# Side-chain replacements in a minibinder directed at a saurian phosphatase

The target was a protein-serine/threonine phosphatase from Sauria, represented by a sequence that may cover only one domain.

Target sequence: MTALPSYLYLSLSPPPSSPSPPSHAGAQNPSPSKKPRNRSIFQSLFCCLCHDNSEPIPVNNNAPLLVEENGSVPKATVKYLLPETKPQDSSKICVVIDLDETLVHSSFKPVNNADFIIPVEIDGVMHQVYVLKRPHVDEFLRRMGELFECVLFTASLAKYADPVADLLDKWGAFRARLFRESCVFHRGNYVKDLSRLGRDLTRIIIVDNSPASYVFHPDNAVPVASWFDNMADTELLDLLPFFERLSKVDDVYTVLKQHRTSS

The site combined a target helix bearing basic and hydrophobic residues, including Arg39, Phe42, Leu45 and Phe46, with a surface formed largely by strands and loops. There, target Phe108, Leu157, Tyr160, Phe185 and Phe228 lay among charged residues such as Asp100, Asp123 and Arg180.

The starting design was an 85-residue helical minibinder: MDDDDDDDDDDEIEELLKEILKELGLDPSSFRPDFLEVLVEIVKRYGRDGSLSEIIEYIIFFLELFGYLDDETIEKLKEYVRSRR

Computed backbone of the complex, before any changes:
């Protein structure tokens, strides 16, 4: 038994001092006898959702354990998420790129047009995950790998994302792959803390469909729309000229902040 | 007939999701918009034709695989669903 009952305690809080549940088919909520059966199960599922996780996840060796107050501490004791930059990438900006709803979309429901089918074990049971590729992702990854030090950074599990990246990245665009354990869990979301990468923040870009992922570094983001299955989508292709320009700057903020201050 | 019938279906699905969250004591604004967008898309794709248990199983696997909830909360959800079978 894992003792994480805080959201269950809130659900199990004694009802108000009024006695056992009034059988209120309340006037604010007329309840025809034909309620969809989906509501009962949805209520059960959402009752278990926790928006406040008060139990800390154990810190493992992947995360820096040192809290730095004034920045004078020698960096030799800090373990960054990325190794030293390879010589061929030493002048390149680092671009972290999200996977799901950014480059691909995955479903547990079979589809005939899946680009990949990934077996994933969850709780001793094998599941088939059907993966669709966002249009133009091949050209996008090939070109981005030429222009930047690309890094896959996802909140998903490695058992899913690592095989997807193997099949997706035919060009070696991703110099590294970072998964859920590299994220920081913050206010109900896995956040991609760019300060942990071991690169200069003025030379990091994040490409992600979820603003929650980059809440610590919004000025480093090139947002993309979430993608599910629209085969007419051209956003990855349309972004390439912008990334060509970004690849030539010394400081990404000179471009990315200018897009935000033109009002 | 209104040209808004398709929009009415989408609005009904979103309102249903919000109503369920509020009945559970959860504020819909406490969720990030991209999380709610994904939940709406799941309900739209599976809510009419899929069995309820298939929809719940898909939601739980989705939430676990893609990091919308922490592992301890996912385990509680799985235990709850298992006990209701």
């Amino acid at each position: 038994m894992t003792a994480l009952p805080s959201y269950l305690y809130l659900s199990l809080s004694p009802p108000p001092s009024s006695p056992s549940p009034p059988s209120h088919a309340g006037a604010q909520n007329p309840s025809p006898s034909k309620k969809p059966r989906n509501r009962s199960i949805f209520q059960s599922l959402f009752c278990c959702l926790c928006h406040d996780n008060s139990e800390p996840i154990p810190v493992n060796n992947n995360a820096p354990l040192l809290v730095e107050e004034n920045g004078s501490v020698p960096k030799a004791t800090v373990k960054y998420l990325l190794p030293e930059t390879k010589p061929q990438d030493s002048s390149k900006i680092c671009v972290v790129i999200d996977l799901d709803e950014t480059l691909v979309h995955s479903s547990f429901k079979p589809v005939n047009n899946a680009d990949f089918i990934i077996p994933v074990e969850i709780d001793g049971v094998m599941h088939q995950v059907y993966v669709l590729k966002r249009p133009h992702v091949d050209e996008f990854l090939r070109r981005m790998g030429e222009l930047f030090e690309c890094v896959l950074f996802t909140a998903s599990l490695a058992k899913y994302a690592d095989p997807v990246a193997d099949l997706l990245d035919k060009w070696g665009a991703f110099r590294a792959r970072l998964f859920r354990e590299s994220c920081v869990f913050h206010r109900g979301n896995y956040v991609k803390d760019l300060s942990r990468l071991g690169r200069d923040l003025t030379r990091i870009i994040i490409v992600d469909n979820s603003p929650a992922s980059y809440v610590f570094h919004p000025d480093n983001a090139v947002p993309v729309a979430s993608w599910f299955d629209n085969m007419a989508d051209t956003e990855l292709l349309d972004l390439l000229p912008f990334f060509e320009r970004l690849s030539k700057v010394d400081d990404v903020y000179t471009v990315l902040k200018q897009h935000r201050t033109s009002s | 007939m209104d040209d808004d019938d398709d929009d009415d279906d989408d609005d009904e699905i979103e309102e249903l999701l919000k109503e369920i969250l509020k009945e559970l004591g959860l504020d819909p604004s406490s969720f990030r918009p991209d999380f709610l967008e994904v939940l709406v898309e799941i309900v739209k794709r599976y809510g009419r034709d899929g069995s309820l248990s298939e929809i719940i199983e898909y939601i739980i696997f989705f939430l676990e695989l893609f990091g919308y909830l922490d592992d301890e909360t996912i385990e509680k959800l799985k235990e709850y669903v298992r006990s209701r079978r």

Its first helix rested against the target helix, its second reached target Phe228, and its third and fourth touched both parts of the site. All structures were modelled, and each effect on binding was assessed by computation rather than measurement. Each candidate was made by introducing replacements into the running best binder and was then compared with it.

## 1. Phe61Ile and Phe66Arg

Phe61Ile and Phe66Arg, both in helix 3, left predicted binding about the same and were not kept. Binder Ile61 stayed against target Phe108 but exchanged target His127 for Ile122. Binder Arg66 gave up the phenylalanine's packing with target Tyr160 and formed salt bridges to target Asp100 and Glu101. As the binder shifted, its Leu65 left target Phe108, so lost packing may have offset the new charge pairing.

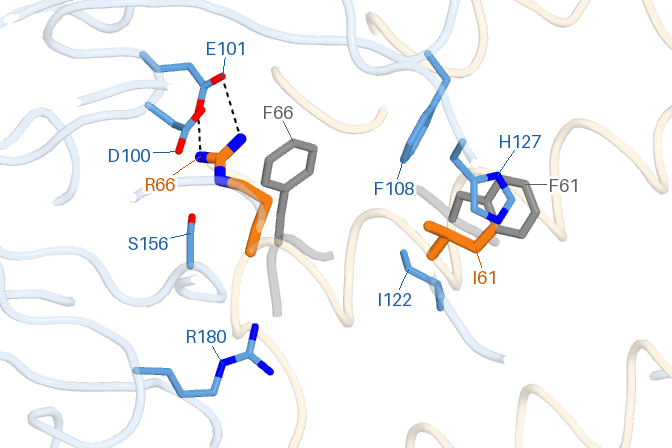
Phe66Arg and Phe61Ile with target Asp100, Glu101, Phe108 and Ile122, showing old side chains in gray, new ones in orange and target residues in blue. In every panel, a dashed line is a polar contact in that particular model; the text follows the consensus of the predictions, so the two can differ.

## 2. Arg32Gln and Asp71Glu

The candidate carrying Arg32Gln and Asp71Glu was predicted to bind worse and was discarded. Binder loop residue Arg32 had rested on target Ala212, whereas the shorter glutamine found no consistent partner. In helix 4, binder Glu71 preserved the salt bridge to target Arg180. The lost loop contact was a plausible cause, although the binder also adopted a different pose.

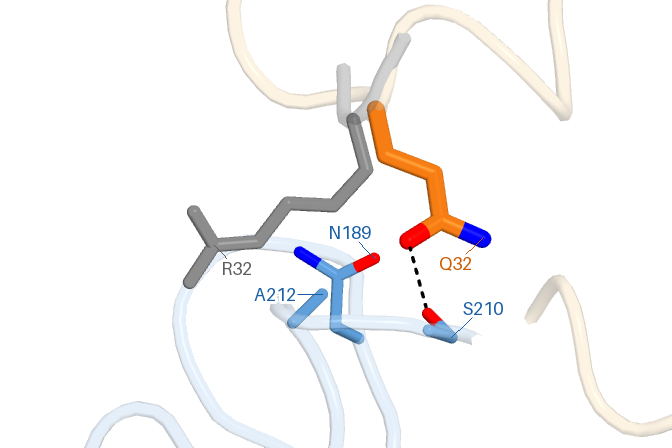
Arg32Gln with target Asn189, Ser210 and Ala212, the old binder superposed on the new pose.

## 3. Phe66Val and Gly67Met

Phe66Val and Gly67Met, where helix 3 gave way to a loop, produced a large predicted loss and were dropped. Binder Phe66 had packed against target Asp100 and Tyr160, while binder Gly67 had grazed target Ala155, Arg180 and Tyr190. The candidate could not be placed reliably, so its contacts were unknown. Valine may have underfilled the ring's space, or methionine may have hindered a turn that relied on glycine's flexibility.

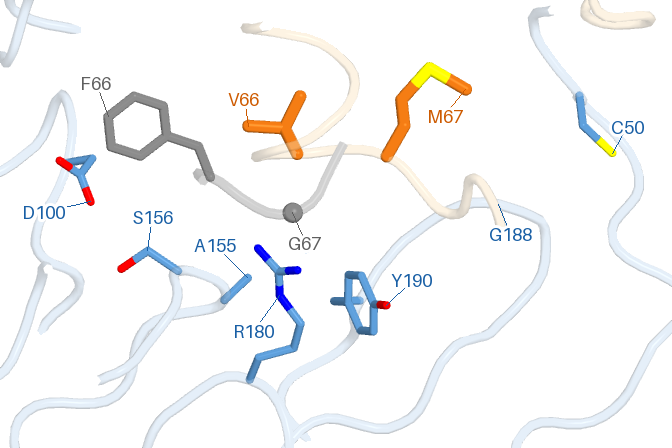
Phe66Val and Gly67Met superposed on the earlier pose, with target Asp100, Ala155, Arg180 and Tyr190.

## 4. Glu64Asp and Leu69Glu

With Glu64Asp and Leu69Glu, the candidate came out far behind in the prediction, and the starting design remained the running best. In helix 3, binder Glu64 had made a backbone hydrogen bond with target Arg180 while lying near the like-charged target Asp123. Binder loop residue Leu69 had only brushed target Tyr190. No dependable pose emerged; aspartate's lower helix propensity or the added loop charge could have unsettled this segment.

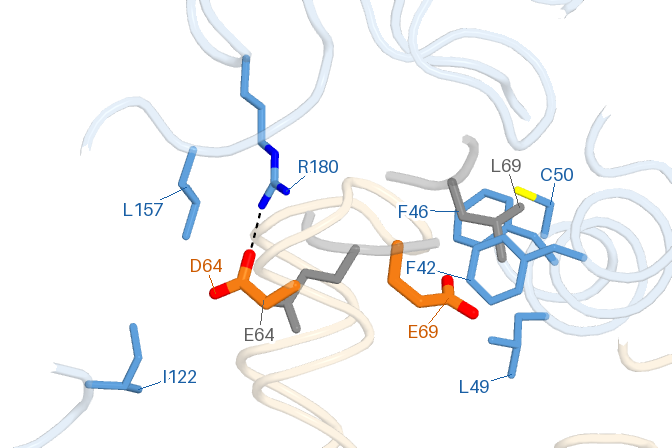
Leu69Glu and Glu64Asp with target Phe46, Ile122, Leu157 and Arg180.

## 5. Arg45Glu and Glu72Phe

Arg45Glu and Glu72Phe gave a predicted gain, and this candidate became the running best. In helix 2, binder Arg45 had hydrogen-bonded to target His105 and paired with target Asp229; glutamate instead made a backbone hydrogen bond with target Lys109. In helix 4, previously unengaged binder position 72 now packed against target Phe42, and binder Phe66 gained target Ser106 in the shifted pose. Aromatic packing and an acid near lysine were both plausible benefits, but their contributions could not be separated.

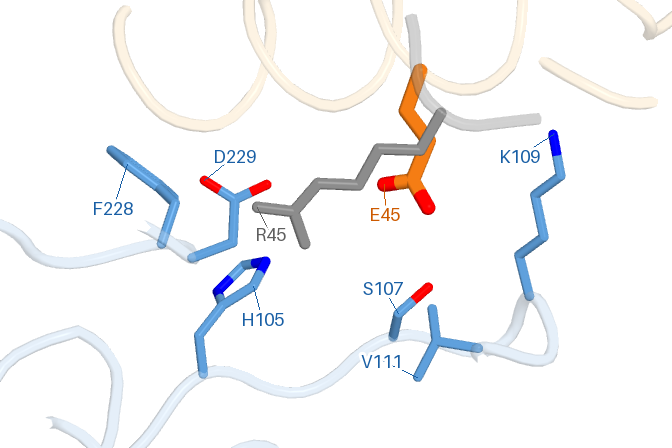
Arg45Glu with target His105, Ser107, Lys109 and Asp229.

## 6. Asp34Glu, Glu37Leu and Ile56Val

The combination of Asp34Glu, Glu37Leu and Ile56Val underperformed in silico and was set aside. Binder loop residue Asp34 had hydrogen-bonded to target Ser210, and binder Glu37 in helix 2 had bonded to target Ser226 while lying against Phe228. Their replacements made only glancing contacts, and binder position 56 in helix 3 was unengaged either way. Losing these hydrogen bonds probably outweighed new packing elsewhere, such as binder Phe61 against target Val120 and Val129.

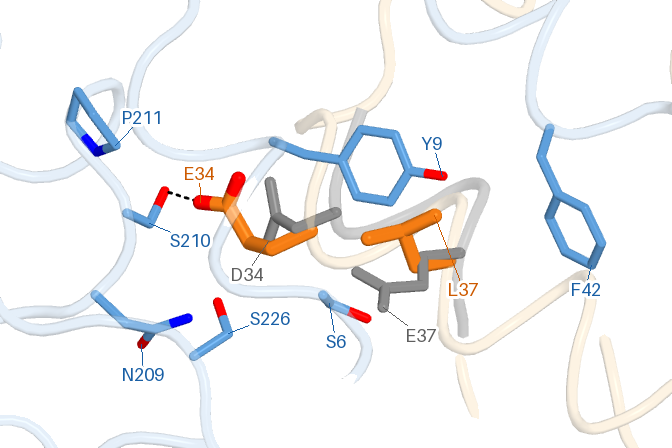
Asp34Glu and Glu37Leu with target Asn209, Ser210 and Ser226, the old binder overlaid on the new pose.

## 7. Asp9Ala and Glu19Tyr

Asp9Ala and Glu19Tyr made the candidate less likely to bind, by the model, and neither was retained. These helix 1 positions had no persistent target partner before or after, so the contacts did not explain the result. The pose shifted, and removing acids may have weakened longer-range attraction to the basic part of the target helix.

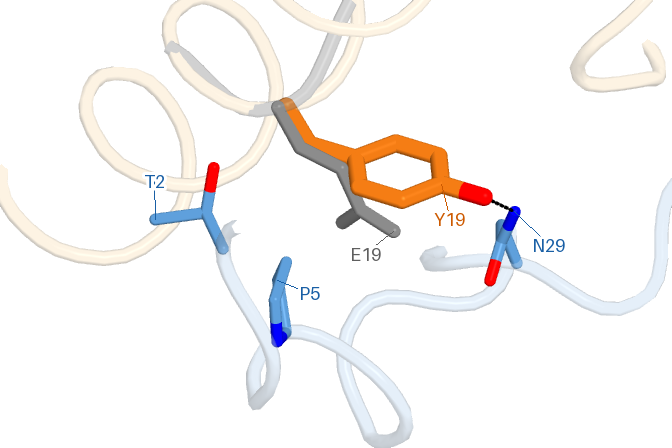
Glu19Tyr with target Thr2, Pro5 and Asn29, the old binder superposed on the new pose.

## 8. Asp9Asn and Asp70Val

A large predicted loss followed Asp9Asn and Asp70Val, leaving the running best unchanged. Binder position 9 remained unengaged, but loop position 70 moved from target Phe185 to Gly188, and neighbouring binder Asp71 lost its salt bridge to target Arg180. A branched, nonpolar valine may have suited the approach to helix 4 poorly, although its effect was not isolated.

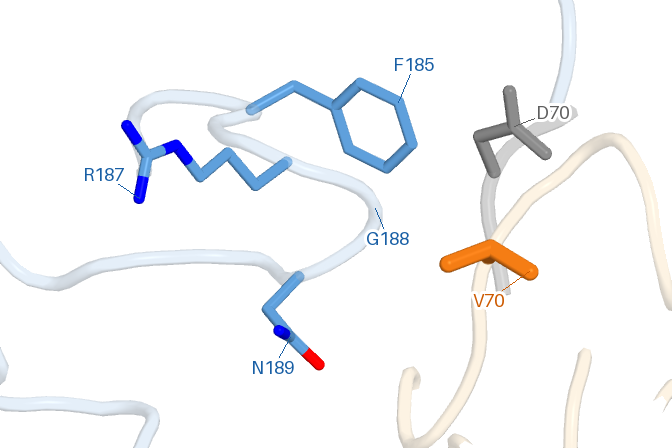
Asp70Val with target Phe185 and Gly188, the old binder overlaid on the new pose.

## 9. Glu64Asp and Phe66Tyr

The candidate with Glu64Asp and Phe66Tyr was predicted to bind far worse and was discarded. Binder Phe66 had fitted against target Asp100, Ser106 and Tyr160, and binder Glu64 had made its backbone bond with target Arg180. No reliable complex was obtained afterwards. The tyrosine hydroxyl may have crowded the site, but Glu64Asp was also suspect, having accompanied the same outcome in candidate 4.

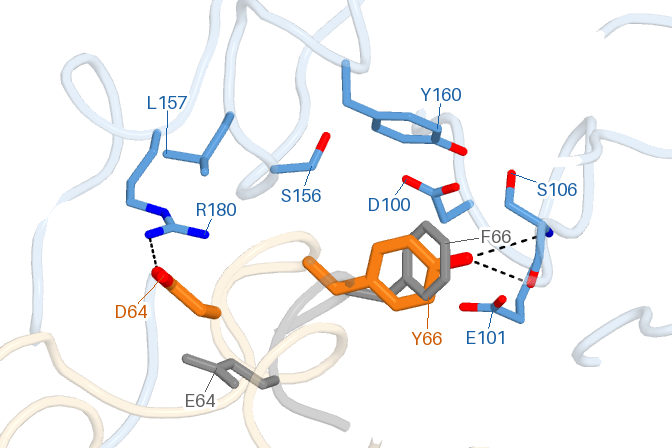
Phe66Tyr and Glu64Asp with target Asp100, Ser106, Tyr160 and Arg180.

## 10. Glu12Ser and Tyr80Met

Glu12Ser in helix 1 and Tyr80Met in helix 4 came out behind in the prediction and were dropped. Neither position engaged the target consistently in the running best or the candidate. The effect appeared indirect: as the pose shifted, binder Arg32, Val38 and Glu45 lost interactions with target Ser210, Phe228 and Lys109, respectively.

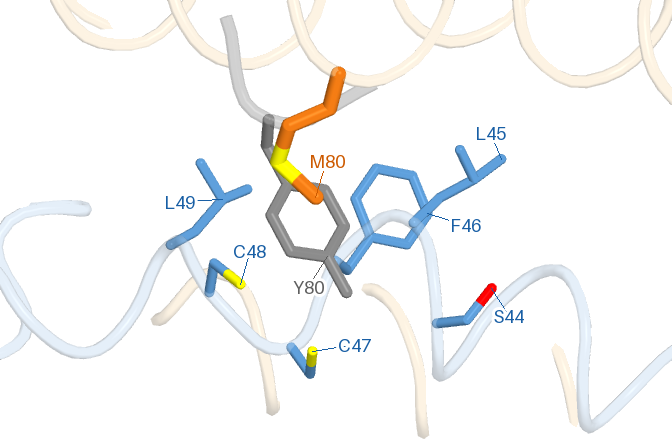
Tyr80Met with target Ser44, Cys47 and Cys48, the old binder superposed on the new pose.

## 11. Arg32Leu and Glu64Leu

Arg32Leu and Glu64Leu resulted in a predicted loss and were not carried forward. Binder Leu32 lay against target Asn189 and Ala212 but lacked arginine's hydrogen bond to target Ser210. Binder Leu64 kept the backbone bond with target Arg180 and removed the like-charge encounter with target Asp123. Any relief of repulsion was apparently insufficient, perhaps because the loop had lost a polar anchor.

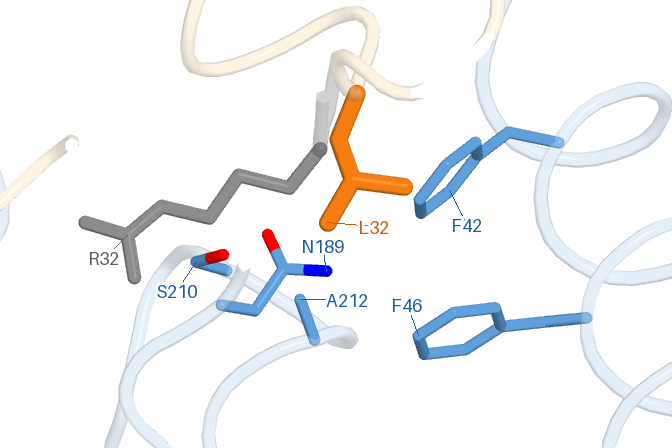
Arg32Leu with target Asn189, Ser210 and Ala212, the old binder overlaid on the new pose.

## 12. Glu23Ser, Glu37Gln and Glu45Arg

Glu23Ser, Glu37Gln and the reversion Glu45Arg together underperformed in silico, so candidate 5 remained the running best. Binder Ser23 in helix 1 only skimmed target Cys50 and His51. Binder Gln37 lost glutamate's hold on target Ser226 and Phe228, and binder Arg45 merely grazed target Lys109, without the backbone bond. Repulsion between arginine and lysine may have contributed, as may the weakened contacts at binder position 37, also seen in candidate 6.

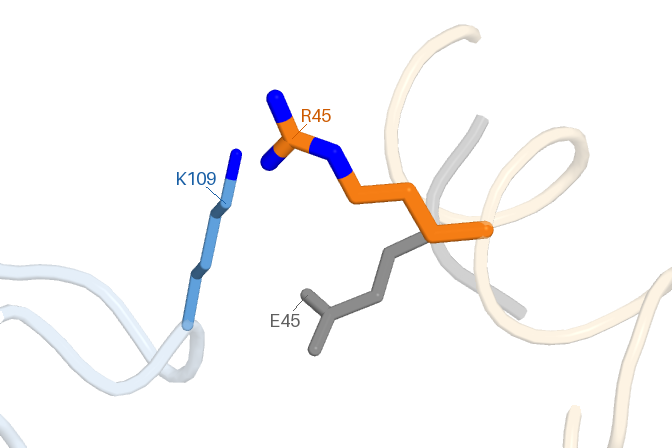
Glu45Arg with target Lys109, the old binder superposed on the new pose.

## 13. Tyr58Asp, Phe61Thr and Asp70Ser

The candidate bearing Tyr58Asp, Phe61Thr and Asp70Ser outperformed the running best in silico and replaced it. In helix 3, binder Asp58 largely withdrew from target Phe108, while binder Thr61 retained target Phe108 and Ile122 but not His127. Binder Ser70, unlike the earlier valine, stayed against target Phe185.

The smaller side chains may have let the binder settle differently: its Asp9 gained a salt bridge to target Lys34, and its Leu16 packed against target Asn38 and Arg39. Binder Glu75 also moved away from the like-charged target Asp123. The backbone bond between binder Glu45 and target Lys109 disappeared, suggesting that it was dispensable.

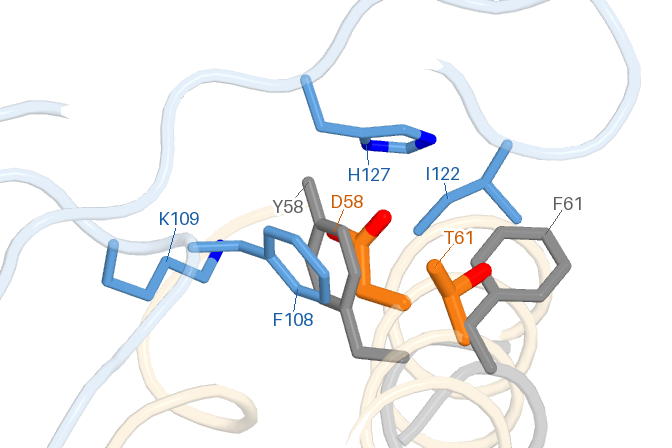
Phe61Thr and Tyr58Asp with target Phe108, Lys109, Ile122 and His127, the old binder overlaid on the new pose.

## 14. Leu17Trp and Ile20Tyr

Leu17Trp and Ile20Tyr, both in helix 1, made binding far less likely by the model and were discarded. Binder Trp17 kept leucine's contacts with target Phe42 and Phe46, but binder Tyr20 held only target Phe42, losing Arg39 and Gln43. Binder Leu21, Glu23 and Leu26 also parted from target Phe46, Arg39 and Cys50, respectively. One or both bulky rings probably disrupted the close fit between the helices.

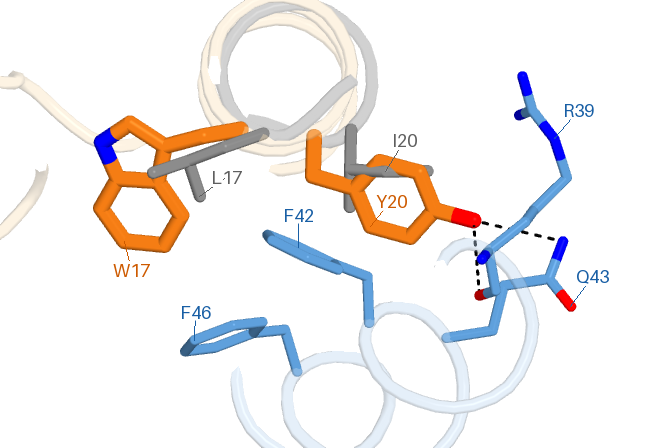
Ile20Tyr and Leu17Trp with target Arg39, Phe42, Gln43 and Phe46, the old binder superposed on the new pose.

## 15. Glu41Gln and Phe66Arg

With Glu41Gln and Phe66Arg, the candidate was predicted to bind better and became the running best. Binder Gln41 in helix 2 still packed against target Phe228 but no longer placed a negative charge near target Asp229. Binder Arg66 traded packing with target Ser106 and Tyr160 for salt bridges to target Asp100 and Glu101, and binder Phe62 gained target Ser107. Both replacements plausibly suited this acidic surface. Because the same bridges brought no net gain in candidate 1, the benefit may have depended on Gln41 or the surrounding sequence.

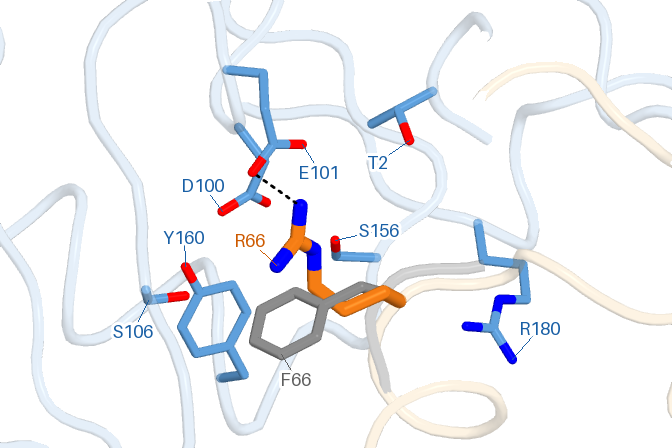
Phe66Arg with target Asp100, Glu101, Ser106 and Tyr160.

## 16. Glu14Lys, Leu36Val and Tyr68Phe

Glu14Lys, Leu36Val and Tyr68Phe came out roughly level in the prediction and were not adopted. Binder positions 14 and 36, in helices 1 and 2, lacked lasting target contacts in either form. At binder loop position 68, removing the hydroxyl eliminated a hydrogen bond to target Glu101 and left a faint contact with target Gly188. That bond seemed either minor or compensated, perhaps by binder Leu16 reaching target Lys35.

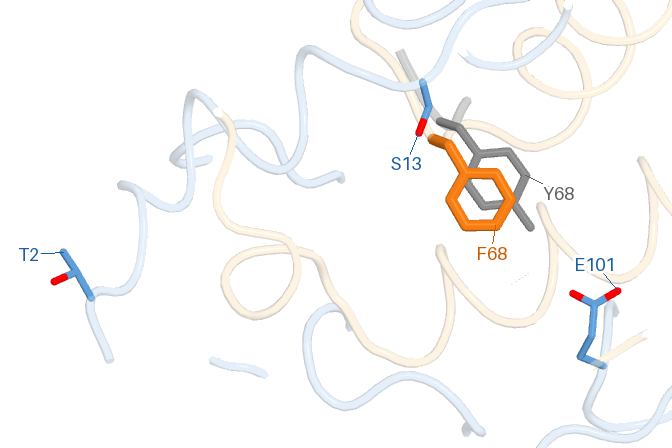
Tyr68Phe with target Thr2, Ser13 and Glu101.

## 17. Met1Gly and Arg32Gln

Met1Gly and Arg32Gln led to a predicted loss and were not kept. The binder's first residue remained unengaged, while its position 32 moved from target Asn189 to Ala212. Binder Ile13, Leu16 and Ile20 lost packing against target Phe42, Asn38 and Arg39, respectively, suggesting that a change in the loop could loosen helix 1.

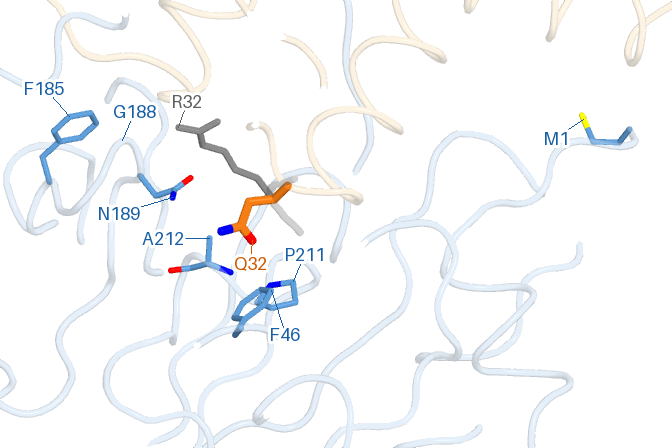
Arg32Gln with target Asn189, Pro211 and Ala212.

## Final design and target preferences

Candidate 15 was the overall best, with a confidently modelled interface and far better predicted binding than the start. It carried Glu41Gln, Arg45Glu, Tyr58Asp, Phe61Thr, Phe66Arg, Asp70Ser and Glu72Phe.

Final sequence: MDDDDDDDDDDEIEELLKEILKELGLDPSSFRPDFLEVLVQIVKEYGRDGSLSEIIEDIITFLELRGYLSDFTIEKLKEYVRSRR

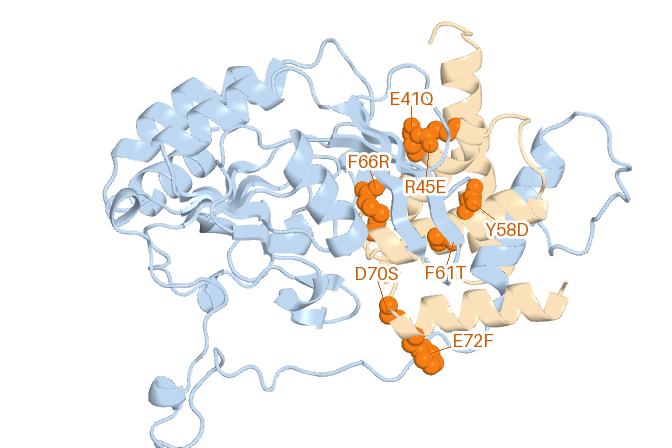
The whole final complex, with the target in pale blue, the binder in pale orange and side chains differing from the start as orange spheres.

The predictions favored an aliphatic binder face, including Leu16, Leu17, Ile20 and Leu21, against target Phe42 and Phe46, bordered by binder Asp9, Glu19 and Glu23 pairing with target Lys34 or Arg39. Binder Leu65 lay among target Phe108, Ile122, Leu157 and Tyr160. The preferred combinations placed binder Arg66 at target Asp100 and Glu101, neutral binder Gln41 on target Phe228, and acidic binder Glu45 beside target Lys109. They also included smaller polar residues at binder positions 58, 61 and 70, and phenylalanine at 72, although its contact did not persist in the final model.

The predictions disfavored combinations that put large aromatics at binder positions 17 and 20, aspartate at 64, or valine at 66 or 70, or that replaced binder Asp9, Arg32, Glu37 or Gly67. Because replacements were always made together, these preferences for individual positions remained inferences.